Student: The target is an HD domain-containing protein from Streptomyces mirabilis: MRARRRLAPRPSERRSATPSLHGVLAVVRTHHPDADVSLIQHAHDEAAVWHAGQTRRSGDPFLTHCLAVAAIVTDIGMPPSVICAAVLHDIDDTPCPPGRVAEHFGQEIADLISAVRAAKLAATPPTALNFGVARSLAFKPTREEAVLAIRLADRLHNLRTIAFGAPDQAVPRGP

The starting nanobody, numbered sequentially along its chain, is: QVQLVESGGGLVQPGRSLRLSCAASGYDISLSAMAWYRQAPGKQRELVASILSDGYTKYADSVKGRFTISRDNGKNTVYLQMNSLKPEDTAVYYCNVYAMDYWGQGTQVTVSS

Predicted starting complex, target first:
Amino acid sequence: MRARRRLAPRPSERRSATPSLHGVLAVVRTHHPDADVSLIQHAHDEAAVWHAGQTRRSGDPFLTHCLAVAAIVTDIGMPPSVICAAVLHDIDDTPCPPGRVAEHFGQEIADLISAVRAAKLAATPPTALNFGVARSLAFKPTREEAVLAIRLADRLHNLRTIAFGAPDQAVPRGP
Amino acid sequence: QVQLVESGGGLVQPGRSLRLSCAASGYDISLSAMAWYRQAPGKQRELVASILSDGYTKYADSVKGRFTISRDNGKNTVYLQMNSLKPEDTAVYYCNVYAMDYWGQGTQVTVSS
Repeated sequence: MRARRRLAPRPSERRSATPSLHGVLAVVRTHHPDADVSLIQHAHDEAAVWHAGQTRRSGDPFLTHCLAVAAIVTDIGMPPSVICAAVLHDIDDTPCPPGRVAEHFGQEIADLISAVRAAKLAATPPTALNFGVARSLAFKPTREEAVLAIRLADRLHNLRTIAFGAPDQAVPRGP
Repeated sequence: QVQLVESGGGLVQPGRSLRLSCAASGYDISLSAMAWYRQAPGKQRELVASILSDGYTKYADSVKGRFTISRDNGKNTVYLQMNSLKPEDTAVYYCNVYAMDYWGQGTQVTVSS
């Protein structure tokens, strides 16, 4: 359901369209018919609560970014664990208590989030841009492939929101 | 069909209390985080309180210590206890199911001296 806006932003809107949780879950079932999507719903609820009141530079709620990153990794067929990590990838920028993510989502997802944050801080550029990467991501990615996928999705969404708002990119934007 | 029905609003004097209820049907609220929002005339809708499925609660700074969100999963109902009400709390109060983005019709709370 496109309740809020279209997928392709206009320059005057200064925002990207964001998929809903419903849209993400529908695509998940296409790629992973037997997946338990309740975990993704739970990750969404956590992100929504912990990011409440946080806004992006564009003025959008921060949850918008979380869902956009999740939608990108979902569209390329990443499994539910990677999708949950994508939804929660900036959770350490919130008051969420240490250990809560591991308790509710398991240590594997918590470790993936930590690895994504570490790679973001290291500013490591992407190195795998050919058929080999796509083939290795098909069903069960390694942690490194999952980190790369989330980092690329994060960077893509950031570029989309900046580029389409570019006419005034020199002017700071508040919440 | 999912329906959320808010009740318990009214006109009260400053310093008094109200208890809002949000009765859900067609959806098991134990599966989702629930929230109360409010919207004053001419203002944007704002988050008042959230409760996660495990019972963890979070409040807007403007209501901390005065408002309490709770749920009774057996009655499929969410509550907002509002104490020490101020004129600034005047708004339509809405219940929300986070996972499904469902909203009720709202209940008016008016605090005036």

Tutor: Every structure here, and every gain, loss or tie, is a computational estimate rather than a measurement.

Student: The binder's Ser50, in CDR2, packs against target Val49. Is the serine 50 to leucine variant predicted to bind more tightly than the parent sequence?

Tutor: No, far less tightly. The prediction finds no reliable pose, perhaps because leucine needs more room than serine leaves.

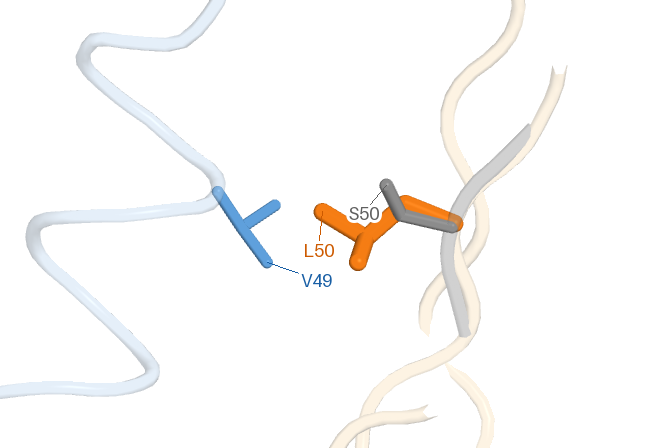
Serine 50 to leucine, overlaid on the parent pose near target Val49, with the old side chain gray, the new one orange and target residues blue. Throughout, dashed lines are the polar contacts of just the one model drawn; the text follows the consensus of the predictions, so the two can differ.

Student: Leu52, also in CDR2, rests on target Glu46 and Val49. Explain whether leucine 52 to isoleucine gains or loses predicted affinity.

Tutor: It loses a great deal, and its placement is uncertain. Isoleucine is just as hydrophobic but branches nearer the backbone, so shape may matter here.

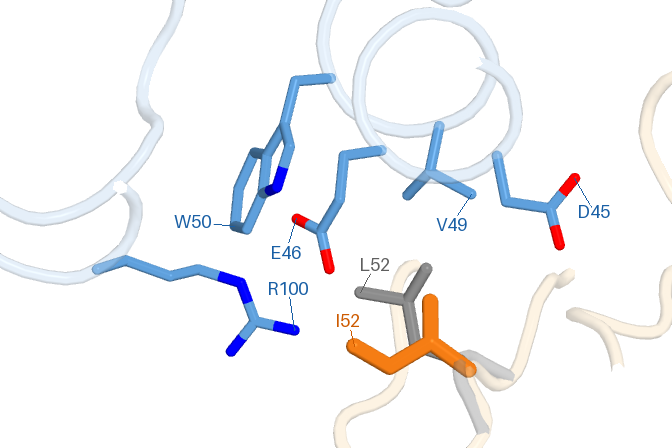
Leucine 52 to isoleucine, overlaid on the parent pose near target Glu46 and Val49.

Student: In CDR3, Tyr98 lies against target Ala48 and Val49. If I mutate tyrosine 98 to phenylalanine, does modelled binding go down?

Tutor: Yes, sharply, with no convincing pose. Only the hydroxyl is removed, and the parent's contacts don't explain why that matters.

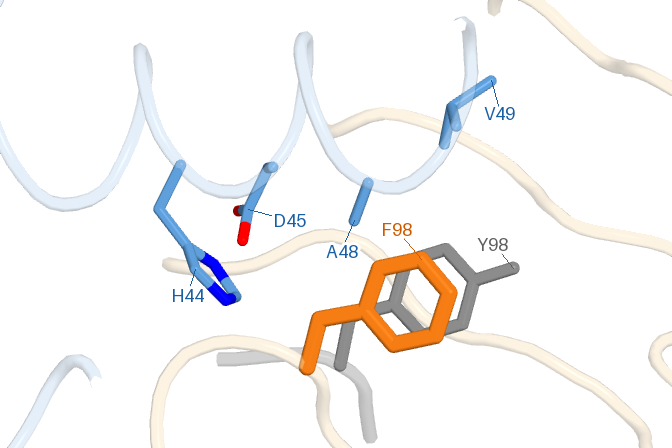
Tyrosine 98 to phenylalanine, with target Ala48 and Val49.

Student: The binder's Met100, in CDR3, touches target His22. Should we expect tighter binding from methionine 100 to aspartate?

Tutor: No, weaker, and the pose is in doubt. A short, charged side chain may be a poor substitute for methionine's flexible reach.

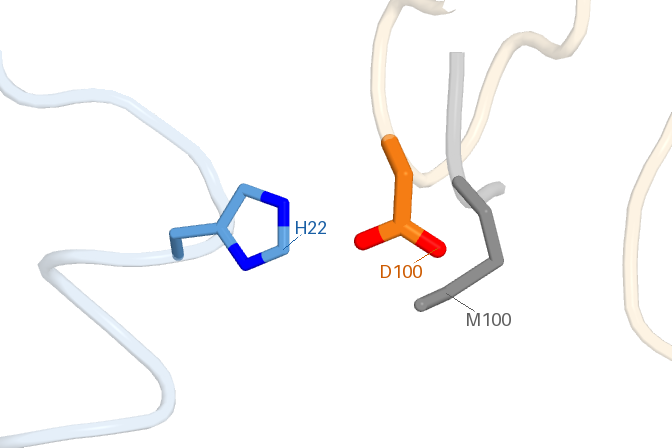
Methionine 100 to aspartate, with target His22.

Student: Tyr56 in CDR2 packs against target Trp50. Does tyrosine 56 to tryptophan gain or lose computed affinity?

Tutor: It loses affinity. The larger ring keeps target Trp50 and reaches target Arg100, while the binder's Leu52 picks up Asp45. Those added contacts don't account for the loss.

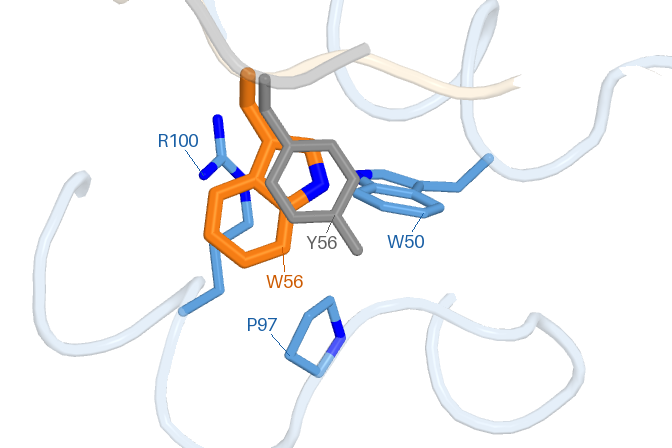
Tyrosine 56 to tryptophan, with target Trp50, Pro97 and Arg100.

Student: So if I introduce tyrosine 56 to methionine at that same contact with target Trp50, does predicted binding fall?

Tutor: Yes, steeply, and no dependable pose emerges. Both replacements do worse, suggesting that a ring of tyrosine's size suits this spot.

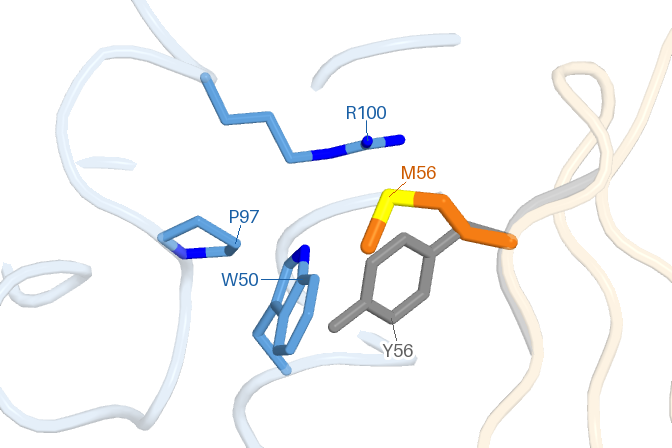
Tyrosine 56 to methionine, overlaid on the parent pose near target Trp50.

Student: Back at Tyr98, against target Ala48 and Val49, is tyrosine 98 to leucine predicted to bind more tightly?

Tutor: No, much less tightly, without a trustworthy pose. Hydrophobic character alone doesn't seem to be enough here.

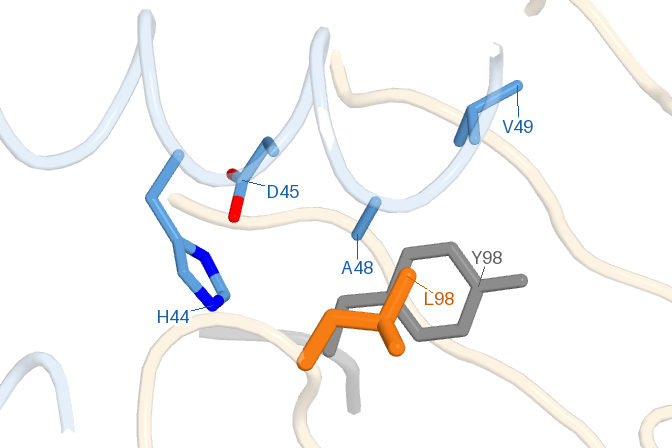
Tyrosine 98 to leucine, with target Ala48 and Val49.

Student: Asp54 in CDR2 forms a salt bridge with target Arg100 and leans on His104. Does aspartate 54 to glutamate gain or lose modelled affinity?

Tutor: It loses heavily, and the binder has no clear placement. The charge is unchanged, so the extra methylene may put the carboxylate out of position.

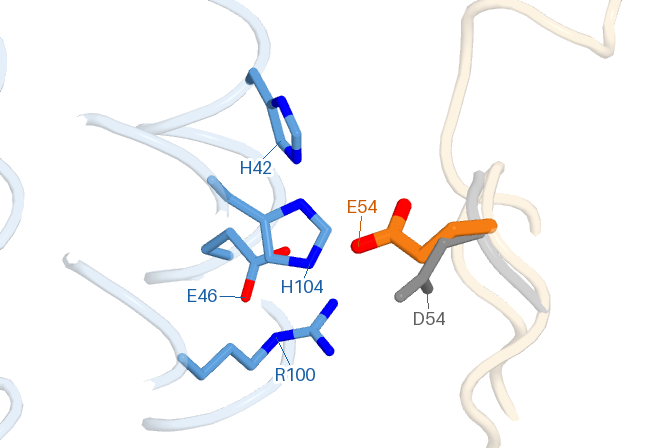
Aspartate 54 to glutamate, overlaid on the parent pose near target Arg100 and His104.

Student: If I mutate tyrosine 98 to isoleucine, replacing the ring that lies on target Ala48 and Val49, does computed binding go down?

Tutor: No, it rises greatly, and this variant becomes the parent sequence. Ile98 only grazes target His44, Asp45, Ala48 and Val49. Elsewhere, the binder's Leu52 now packs on Asp45, and its Lys58 hydrogen-bonds to the backbone of Val49. Since leucine and phenylalanine both fare badly, isoleucine's particular branching may let the binder seat better.

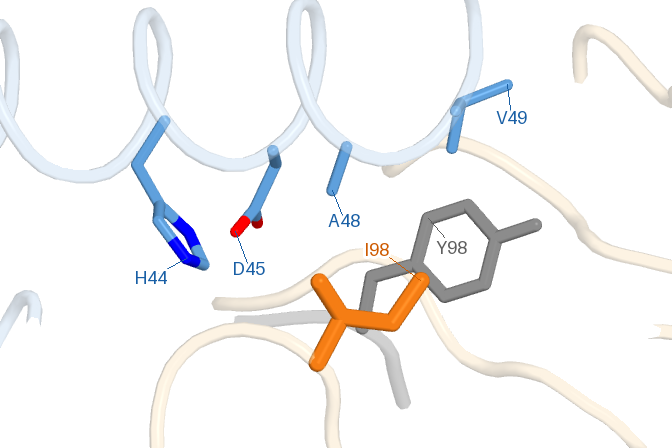
Tyrosine 98 to isoleucine, with target His44, Asp45, Ala48 and Val49.

Student: Next door, Ala99 packs against target Gln41. Is alanine 99 to tyrosine expected to bind more tightly than the new parent sequence?

Tutor: No, far less tightly, with no credible pose. A large ring probably crowds a site that holds a methyl group.

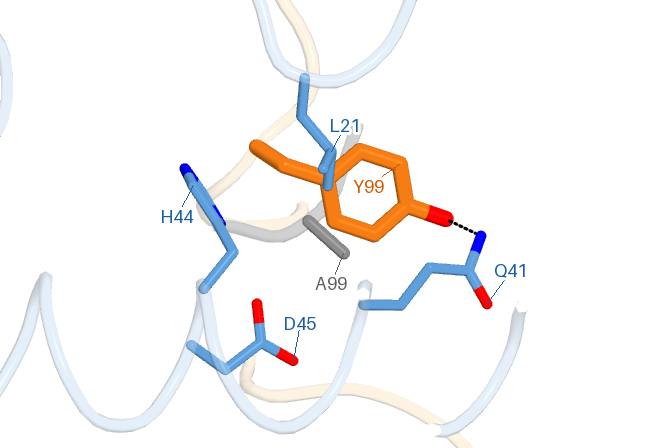
Alanine 99 to tyrosine, with target Gln41 and Asp45.

Student: Leu52 now touches target Asp45, Glu46 and Val49. In this background, does leucine 52 to isoleucine gain or lose predicted affinity?

Tutor: Again it loses a lot, and the pose is unresolved. The same result in two backgrounds strengthens the case for leucine's shape.

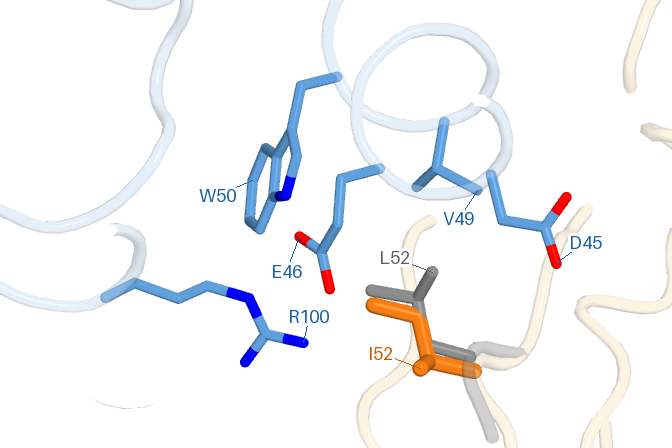
Leucine 52 to isoleucine, overlaid on the parent pose near target Asp45, Glu46 and Val49.

Student: Ala33 in CDR1 packs on target Asp45 and hydrogen-bonds to it through the backbone. With alanine 33 to leucine, does modelled binding drop?

Tutor: Yes, drastically, and no firm pose is found. The backbone has to come close to make that bond, which likely leaves little space for leucine.

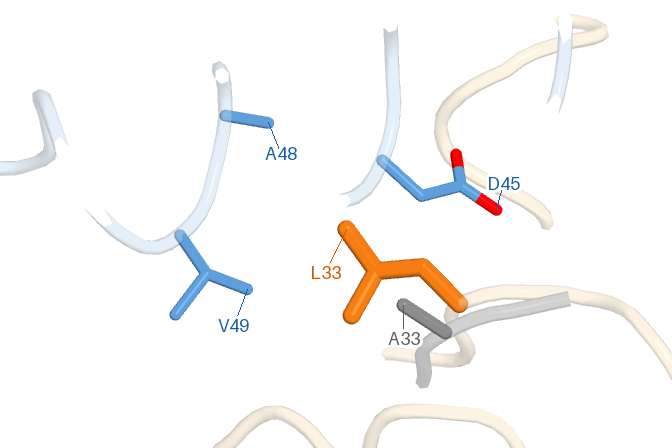
Alanine 33 to leucine, with target Asp45, Ala48 and Val49.

Student: Leu31, also in CDR1, makes a backbone hydrogen bond to target Gln41. Does leucine 31 to phenylalanine tighten predicted binding?

Tutor: No, it weakens it greatly. The hydrogen bond survives but the binder shifts, so accommodating the ring may disturb the wider fit.

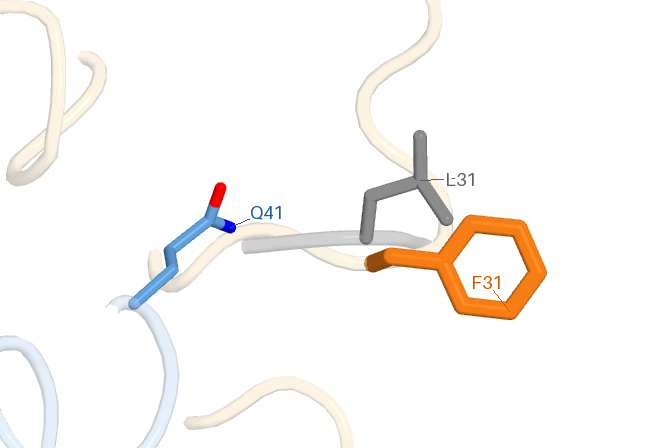
Leucine 31 to phenylalanine, with target Gln41.

Student: Take Leu52 again, on target Asp45, Glu46 and Val49. Explain whether leucine 52 to aspartate gains or loses computed affinity.

Tutor: It suffers a large loss and has no reliable placement. Aspartate gives up leucine's nonpolar packing and brings a negative charge toward two acidic residues, which probably repel it.

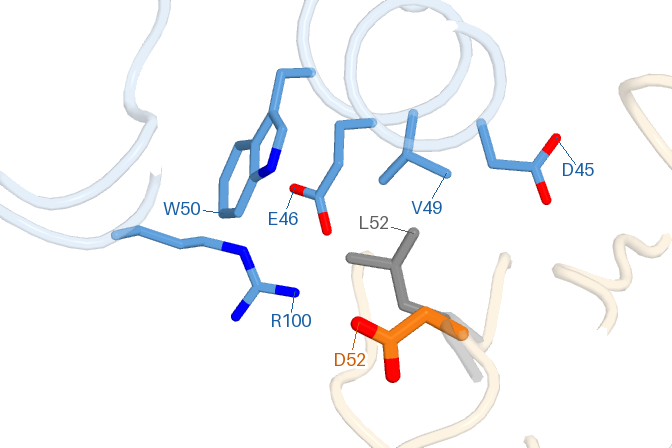
Leucine 52 to aspartate, overlaid on the parent pose near target Asp45, Glu46 and Val49.

Student: If I mutate alanine 99 to histidine, at the contact with target Gln41, does predicted binding go down?

Tutor: Yes, it drops. His99 packs on target Leu21 and hydrogen-bonds to Asp45, but the pose moves. The binder's Leu31 loses its bond to Gln41, and its Leu52 loses Asp45. As with tyrosine, bulk here seems to be costly.

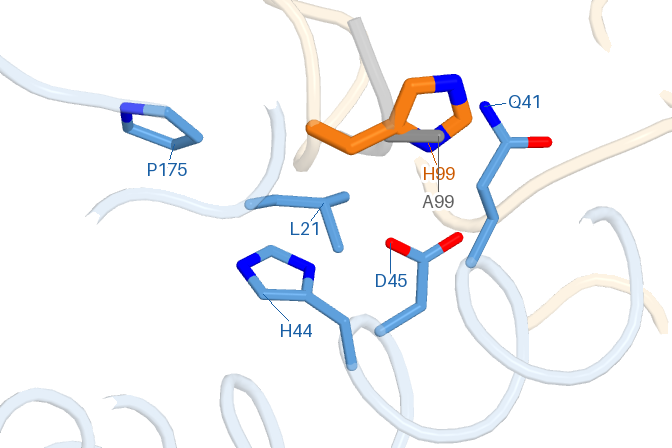
Alanine 99 to histidine, with target Leu21, Gln41 and Asp45.

Student: Lys58 in CDR2 packs on target Val49 and Trp50 and hydrogen-bonds to the Val49 backbone. Is lysine 58 to valine predicted to bind more tightly?

Tutor: Yes, more tightly, so it is carried forward with Ile98 in the parent sequence. Val58 gives up the hydrogen bond but keeps both packing contacts. A compact nonpolar group plausibly suits this patch better than a flexible, charged one.

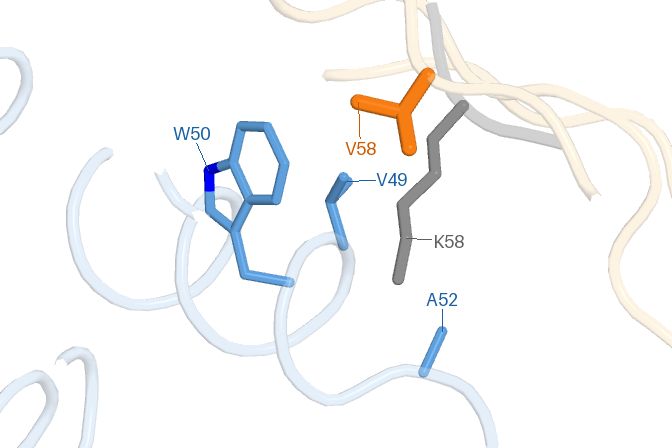
Lysine 58 to valine, with target Val49, Trp50 and Ala52.

Student: The binder's Ser50 still sits against target Val49. Does serine 50 to aspartate gain or lose modelled affinity?

Tutor: The loss is large, and the pose is uncertain. Like leucine, aspartate may be too big, and burying its charge against valine would add a penalty.

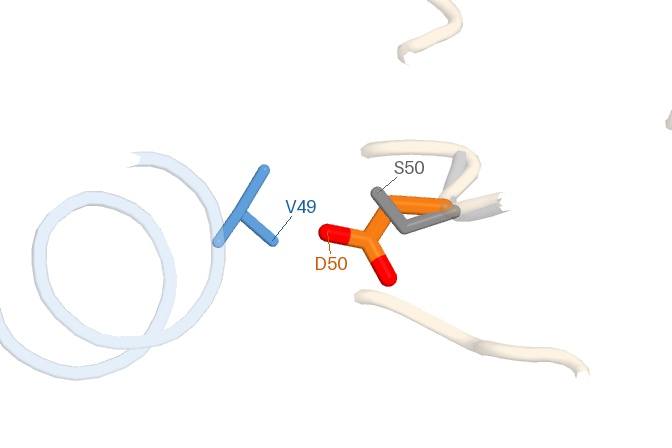
Serine 50 to aspartate, overlaid on the parent pose near target Val49.

Student: In this parent sequence, Met100 has no consistent contact with the target. If I introduce methionine 100 to glutamate, does computed binding go down?

Tutor: No, it holds about steady, and the parent sequence stays. Glu100 hydrogen-bonds to target His22, perhaps only repaying the cost of shedding water. It may reach where aspartate cannot, though that mutation was made in a different background.

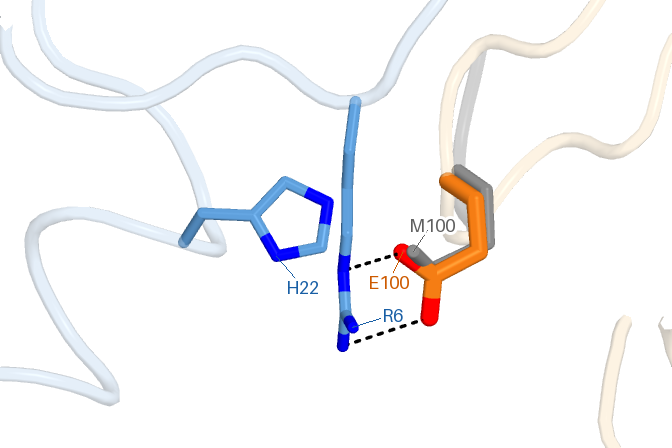
Methionine 100 to glutamate, with target Arg6 and His22.

Student: Which design is best overall?

Tutor: The one combining tyrosine 98 to isoleucine with lysine 58 to valine. It is predicted to bind far better than the start, with a confidently modelled interface: QVQLVESGGGLVQPGRSLRLSCAASGYDISLSAMAWYRQAPGKQRELVASILSDGYTVYADSVKGRFTISRDNGKNTVYLQMNSLKPEDTAVYYCNVIAMDYWGQGTQVTVSS

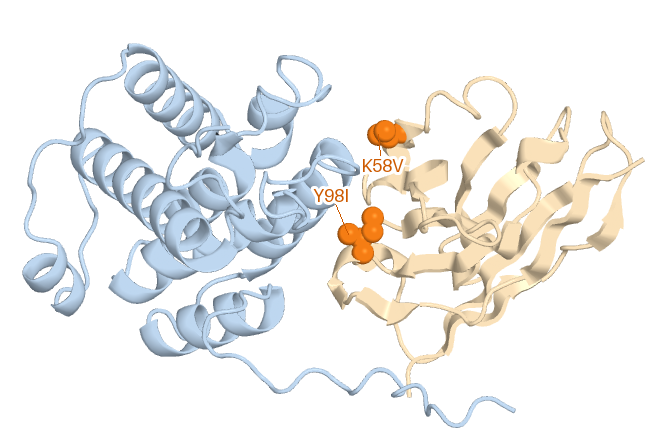
The final complex, with the target pale blue, the binder pale orange and the side chains that differ from the start as orange spheres.

Student: What does this target want from a binder?

Tutor: The predictions favor a close fit along the target's helical stretch from Gln41 to Trp50. Target Val49 is met by a small Ser50 and nonpolar Leu52 and Val58, while target Trp50 takes Val58 and the ring of Tyr56. Target Asp45 is packed by Ala33, Leu52 and Ile98. The backbones of the binder's Leu31 and Ala33 hydrogen-bond to Gln41 and Asp45, and a small Ala99 also rests on Gln41. The short acid Asp54 pairs with target Arg100 and hydrogen-bonds to His104. Binder position 100 appears peripheral.

The predictions disfavor extra bulk at binder positions 31, 33, 50 and 99, acids at 50 and 52, and replacing Tyr56 with tryptophan or methionine. They also warn against treating similar residues as interchangeable: leucine is preferred to isoleucine at 52, isoleucine to leucine at 98, and aspartate to glutamate at 54.